Client: Which surface of the target does this antibody Fv cover? The target is a Bug family tripartite tricarboxylate transporter substrate binding protein from Pseudomonadota.

Target: MTQTPNTLRRALTMAALAVLGLGTTLASHAQAWPTKPIRIVVGFAPGGTTDVLARLMAQNLTDTLGQTVVIDNKPGASGNIAAAEVARAAPDGYTFLIAPTSVETA

Starting binder: VH: EVQLLESGGGLVQPGGSLRLSCAASGFFFRLHSMAWVRQAPGKGLEWVSRILKGGDITHYADSVKGRFTISRDNSKNTLYLQMNSLRAEDTAVYYCAGAGRRQDPDGYPDSVQAFGHWGQGTLVTVSS VL: DIQMTQSPSSLSASVGDRVTITCRASQSVLDHEAWYQQKPGKAPKLLIYKSSNLQTGVPSRFSGSGSGTEFSLTISGLQPDDFATYYCQQDLYTTFTFGQGTKVEIK

Structure prediction before any mutation:
Amino acid sequence: MTQTPNTLRRALTMAALAVLGLGTTLASHAQAWPTKPIRIVVGFAPGGTTDVLARLMAQNLTDTLGQTVVIDNKPGASGNIAAAEVARAAPDGYTFLIAPTSVETA
Amino acid sequence: EVQLLESGGGLVQPGGSLRLSCAASGFFFRLHSMAWVRQAPGKGLEWVSRILKGGDITHYADSVKGRFTISRDNSKNTLYLQMNSLRAEDTAVYYCAGAGRRQDPDGYPDSVQAFGHWGQGTLVTVSS
Amino acid sequence: DIQMTQSPSSLSASVGDRVTITCRASQSVLDHEAWYQQKPGKAPKLLIYKSSNLQTGVPSRFSGSGSGTEFSLTISGLQPDDFATYYCQQDLYTTFTFGQGTKVEIK
Repeated sequence: MTQTPNTLRRALTMAALAVLGLGTTLASHAQAWPTKPIRIVVGFAPGGTTDVLARLMAQNLTDTLGQTVVIDNKPGASGNIAAAEVARAAPDGYTFLIAPTSVETA
Repeated sequence: EVQLLESGGGLVQPGGSLRLSCAASGFFFRLHSMAWVRQAPGKGLEWVSRILKGGDITHYADSVKGRFTISRDNSKNTLYLQMNSLRAEDTAVYYCAGAGRRQDPDGYPDSVQAFGHWGQGTLVTVSS
Repeated sequence: DIQMTQSPSSLSASVGDRVTITCRASQSVLDHEAWYQQKPGKAPKLLIYKSSNLQTGVPSRFSGSGSGTEFSLTISGLQPDDFATYYCQQDLYTTFTFGQGTKVEIK
């Protein structure tokens, strides 16, 4: 998990502004999280309980955040395939994991 | 029956302003994100702006940023587009469109944002 | 911005023909791609959402496929009601870009 949404977005931009003239340009175009689609990697096949809950969450987040929240099912290896996928994703706050906390596949 | 009815189009000089309205009925307007899509005569579809159900999150095409403002009044089931500093290239039919919630074929929720509801459009002509 | 490029720009076909229209995205839009039909003087009508799902009330002779950057709309057994202009659109990014359109005309 890389970022707290909503509450940090403006504070980080304002800190960059204090670095003089370049900050002025950046502040005029300050990003609010999220500014692009969000991916939720789900360690289960489509149609199971976890997948249905993830898709309900994605629909609500898309409606409230204004960016598409996409479910990416990566089943297998008790969730390890999904975890590996997230581990190698960019650490930019746009890729998240839903999987059990254990090695079991729920 | 879902209905979207645009109004407010007309002839306006370059630099002028117009306010478009879209009256919605037949669905729970306040639960849907809404958009404006325009089509210049003889041309294709161009997305202009969208607004989420709460009214506080908006997006604009680069060609209209700073000149157009989308808004909604959920108590009146009405979507608006305020168009300022109009240019000849803004001449188009303006469609009100709604994105609804979608389910995949198995009945599960989905984050699809395609436009499933459309009005018949209102013509805006920007000409000297 | 994401560009959506359709091919061909227009085509002529006869009733009963199978026609395919393609749409290319300038970067991946995953499966978040839709197809619309528009007849002269009318509003667009949604046909396909999420690349391959048929909108309620759309005849099954319409089908969509593709993911990533390459998509297609196929009409199997073209009917007189199908002569129209077709648009693809991406709905992954908040620019909601449409393709330029493909006009399907009677041969």

Consultant: Mainly a helix bearing target R55, Q59 and D63, and the following loop and strand, G66 to V70. Numbering is sequential along each chain. All structures and binding outcomes here are computed, not measured. Each substitution is made on the incumbent, the best design so far.

Client: Heavy I57, in CDR-H2, grazes target T64, L65 and G66. Which is predicted to bind more tightly, heavy I57Y or the starting design?

Consultant: The starting design. Tyrosine hydrogen-bonds to the target T64 backbone and rests against T64 and G66, so the contacts don't explain the decline.

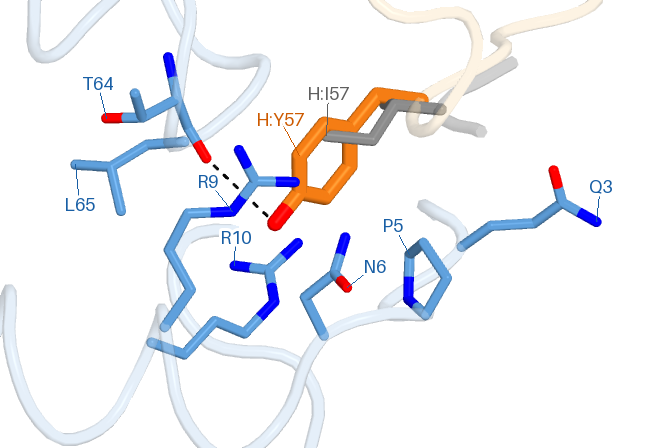
Heavy I57Y, old side chain gray and new orange, with target residues including T64 and L65 in blue. In every panel, a dashed line is a polar contact in that particular model; some don't hold up in repeat predictions, and the text doesn't count them.

Client: Heavy L52, also in CDR-H2, leans on target D63. How does L52P stack up?

Consultant: Roughly level in predicted binding, so leucine stays. Proline keeps that contact, while heavy R50 trades its hydrogen bond to target G66 for a salt bridge with D63, perhaps an even exchange.

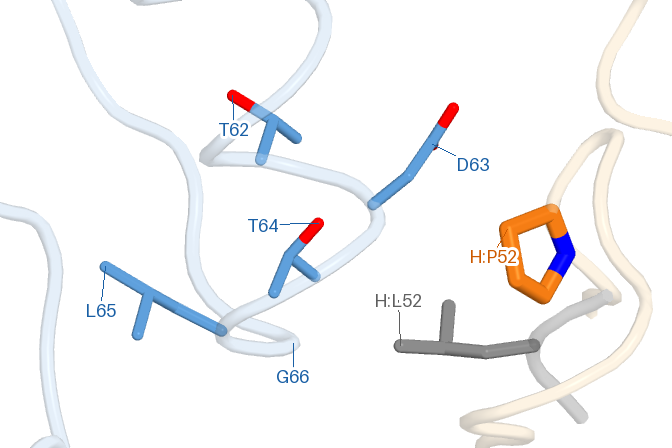
Heavy L52P with target T62 through G66.

Client: Heavy Y108, in CDR-H3, lies against target G47 and V52. Is Y108F a better binder?

Consultant: No, they are predicted to be on par. Phenylalanine keeps only G47, and heavy D110 loses its backbone hydrogen bond to target Q59. The hydroxyl nevertheless seems dispensable.

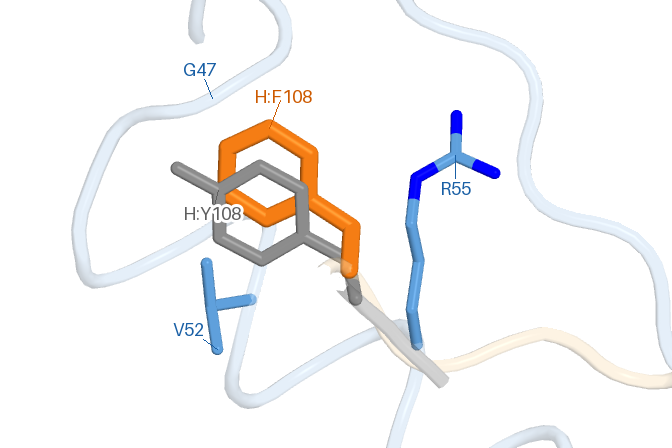
Heavy Y108F with target G47, V52 and R55.

Client: Light L30, in CDR-L1, touches target V70. Could L30N boost affinity?

Consultant: No, predicted binding stays level. Asparagine only brushes V70, suggesting that this hydrophobic contact contributes little.

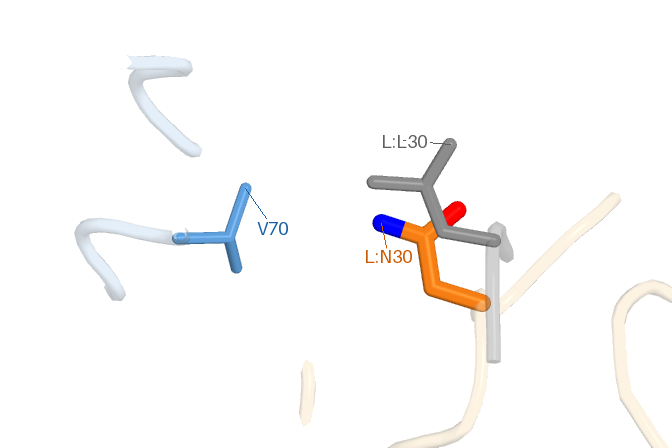
Light L30N with target V70.

Client: Heavy D110, in CDR-H3, hydrogen-bonds through its backbone to target Q59. Which binds more tightly, D110S or the incumbent?

Consultant: D110S is predicted to, and becomes the incumbent. The backbone bond persists, and heavy R102 gains a hydrogen bond to Q59. Removing the negative charge may let the loop settle better against the helix.

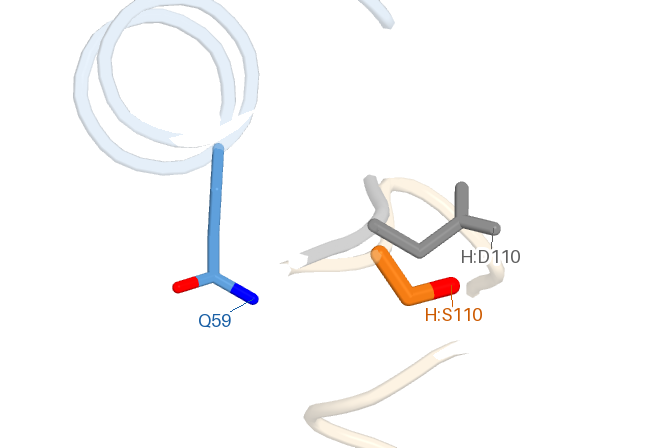
Heavy D110S with target Q59.

Client: Heavy R50, in CDR-H2, hydrogen-bonds to the target G66 backbone. Where does R50P stand against the incumbent?

Consultant: Far behind in predicted binding. Proline makes no lasting contact, and heavy H59 stops packing against G66, although heavy D106 gains a salt bridge with target R55. Proline lacks a backbone NH and may distort the strand supporting this loop.

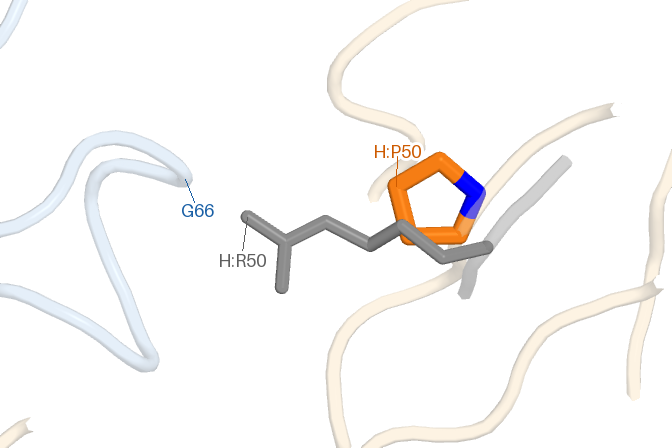
Heavy R50P with target G66.

Client: Heavy R101, in CDR-H3, has no consistent target contact. Does R101Y make a better binder?

Consultant: No, a poorer one by prediction. Tyrosine finds no partner either. Heavy S111 gains contact with target T62 and heavy R102 loses its bond to Q59, so the cost may come indirectly, through loop shape.

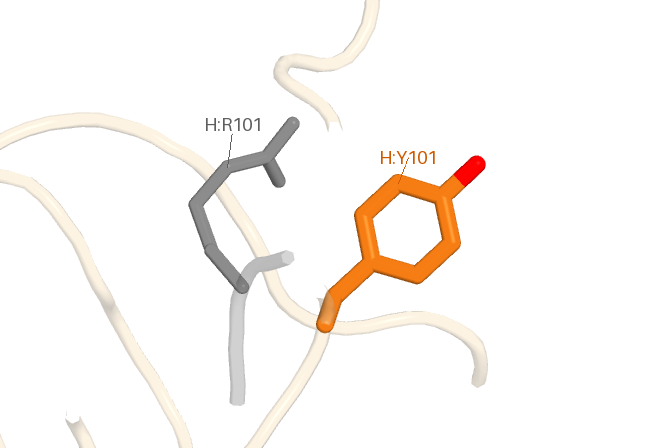
Heavy R101Y, with no target residue near enough to draw.

Client: Heavy H59, in CDR-H2, sits against target G66 and hydrogen-bonds to its backbone. Could H59K strengthen binding?

Consultant: No, it is expected to stay level. Lysine gives up both interactions and just skims target Q67, so they appear nonessential.

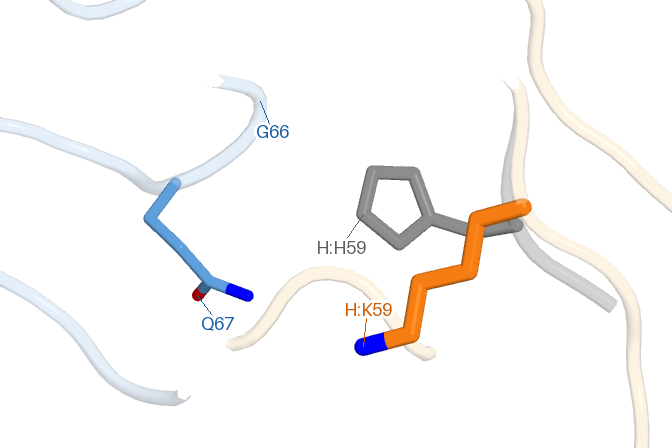
Heavy H59K with target G66 and Q67.

Client: Heavy L52 still rests on target D63. Compare L52H with the incumbent: which holds tighter?

Consultant: The incumbent, as modelled. Histidine bonds to the D63 backbone, but the hydrogen bonds from heavy R50 to target G66 and heavy R102 to target Q59 disappear. Since proline is tolerated, this position may prefer an aliphatic side chain to a polar ring.

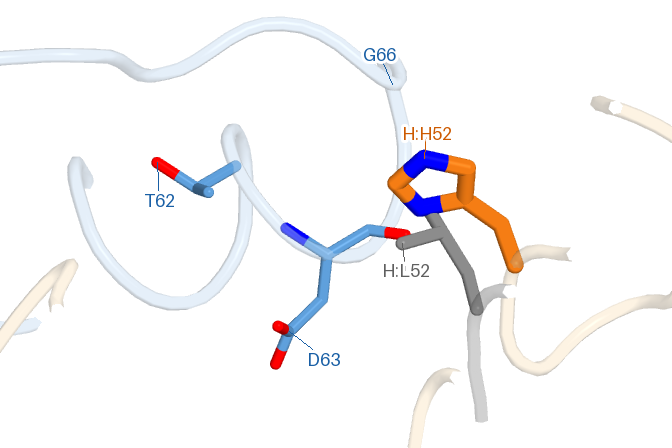
Heavy L52H with target T62, D63 and G66.

Client: Light Y93, in CDR-L3, lies against target P37. How does Y93F compare?

Consultant: About even in predicted binding. Phenylalanine keeps the contact, which probably depends on the ring and not the hydroxyl.

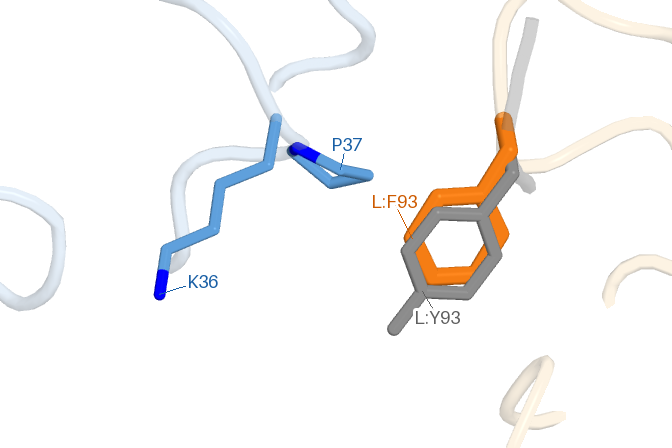
Light Y93F with target K36 and P37.

Client: Heavy R50Y replaces the arginine bonded to the target G66 backbone. Is that design the better binder?

Consultant: No, the predictions put them on par. Tyrosine has no stable target contact and several heavy-chain contacts lapse, while light T94 gains a hydrogen bond to target Q67. Arginine's bond thus looks expendable, which points to backbone disruption as proline's problem.

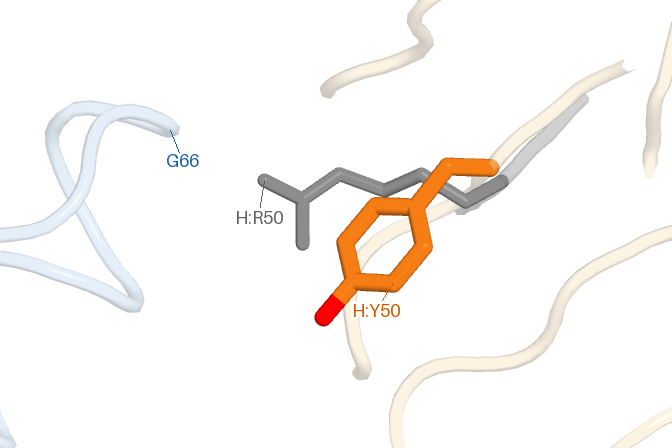
Heavy R50Y with target G66.

Client: Light D91, in CDR-L3, scarcely reaches target T68. Could D91N raise affinity?

Consultant: Yes, predicted binding improves, and this design becomes the incumbent. Asparagine still only grazes T68. Elsewhere, heavy R101 takes over from heavy R102 against target Q59, hydrogen-bonds to N60 and forms a salt bridge with D63. Neutralizing the aspartate may free CDR-H3 to rearrange.

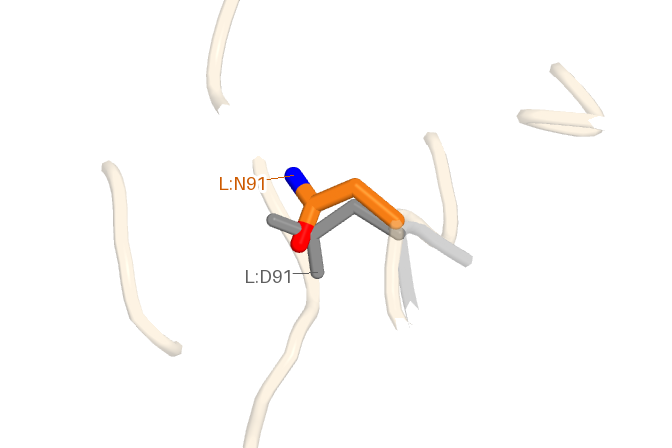
Light D91N, with no target residue near enough to draw.

Client: Heavy R50 now only brushes target G66. Which binds more tightly, R50P on this background or the incumbent?

Consultant: The predictions favor the incumbent. Proline again stays off the target, and heavy R101 loses target Q59 and N60, despite new salt bridges from heavy R102 and D106. With so little arginine contact to lose, a structural cost seems likely.

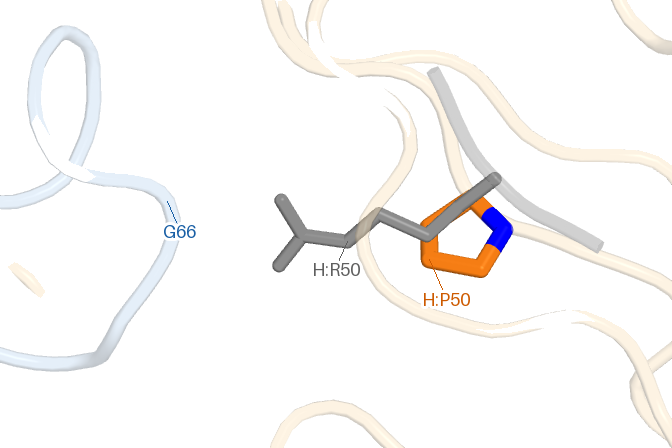
Heavy R50P with target G66.

Client: Light H32, in CDR-L1, makes glancing contact with target T68 and V70. How does H32Y stack up?

Consultant: Ahead in predicted binding, so it is carried forward. Tyrosine packs against both residues. Its larger ring plausibly fills the space beside their methyl groups.

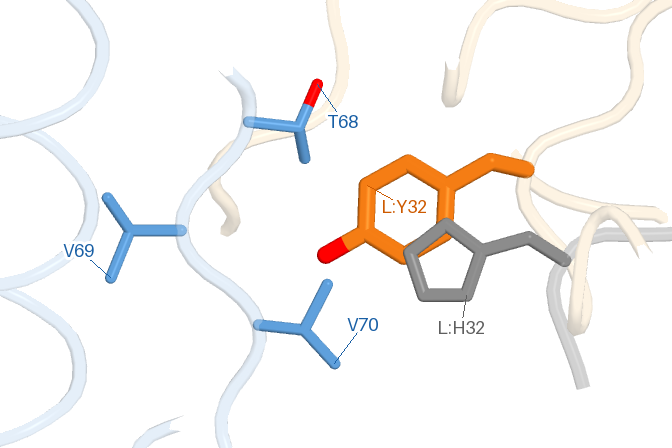
Light H32Y with target T68, V69 and V70.

Client: Heavy S111, in CDR-H3, hydrogen-bonds to the target V69 backbone. Is S111D a better binder?

Consultant: No, it is predicted to be much poorer. Aspartate loses the bond and merely skirts target Q59 and T68 through I71. A carboxylate cannot donate a hydrogen bond as serine can, and is probably costly to bury here.

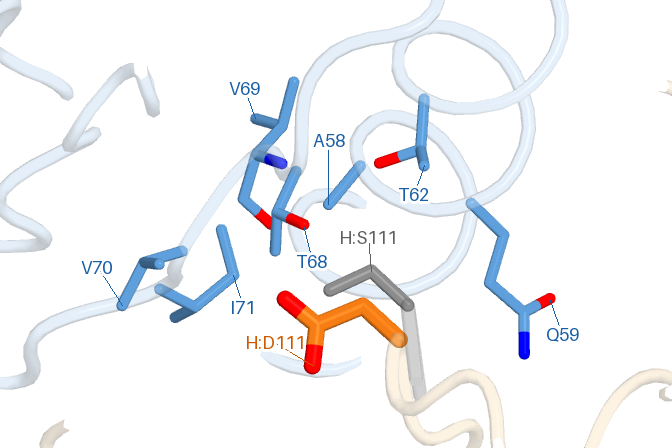
Heavy S111D with target residues including Q59, T62 and V69.

Client: Could heavy S111L, replacing that same serine bonded to target V69, boost affinity?

Consultant: No, predicted binding falls sharply. Leucine presses against target Q59 and T62 but loses the V69 bond, and heavy P109 comes away from target R55. With both charged and hydrophobic replacements failing, the small hydroxyl side chain seems to matter.

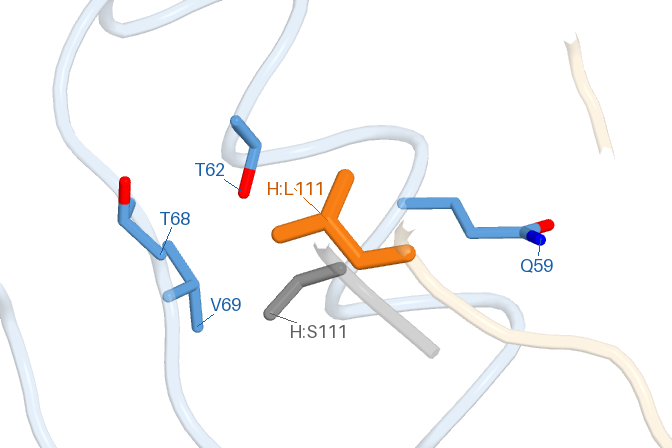
Heavy S111L, the old binder overlaid on the new pose, with target Q59, T62, T68 and V69.

Client: Which design is best overall?

Consultant: The one carrying heavy D110S, light D91N and light H32Y. It is predicted to bind far better than the start, and its interface is modelled with confidence.

Final binder: VH: EVQLLESGGGLVQPGGSLRLSCAASGFFFRLHSMAWVRQAPGKGLEWVSRILKGGDITHYADSVKGRFTISRDNSKNTLYLQMNSLRAEDTAVYYCAGAGRRQDPDGYPSSVQAFGHWGQGTLVTVSS VL: DIQMTQSPSSLSASVGDRVTITCRASQSVLDYEAWYQQKPGKAPKLLIYKSSNLQTGVPSRFSGSGSGTEFSLTISGLQPDDFATYYCQQNLYTTFTFGQGTKVEIK

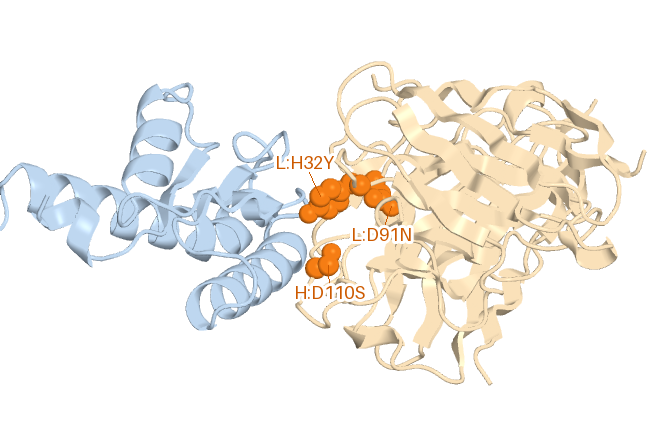
The final complex, target pale blue and binder pale orange, with side chains that differ from the start as orange spheres.

Client: What does this target want from a binder?

Consultant: Along the target's loop and strand, the predictions favor a small hydrogen-bonding side chain at heavy 111, facing the V69 backbone, and tyrosine at light 32, over T68 and V70. Light L92 also holds T68, and either tyrosine or phenylalanine at light 93 covers target P37.

Along the helix, they favor complementary charges: heavy K53 and R101 against target D63, and heavy D104 against target R55, though of these only R101 is tested by substitution. The backbones of heavy R102 and S110 bond to target Q59. Neutral polar residues do better than aspartate at heavy 110 and light 91, apparently by helping CDR-H3 engage.

The predictions argue against aspartate or leucine at heavy 111, proline at heavy 50, histidine at heavy 52, and tyrosine at heavy 57 or 101, even where the substitution adds a contact.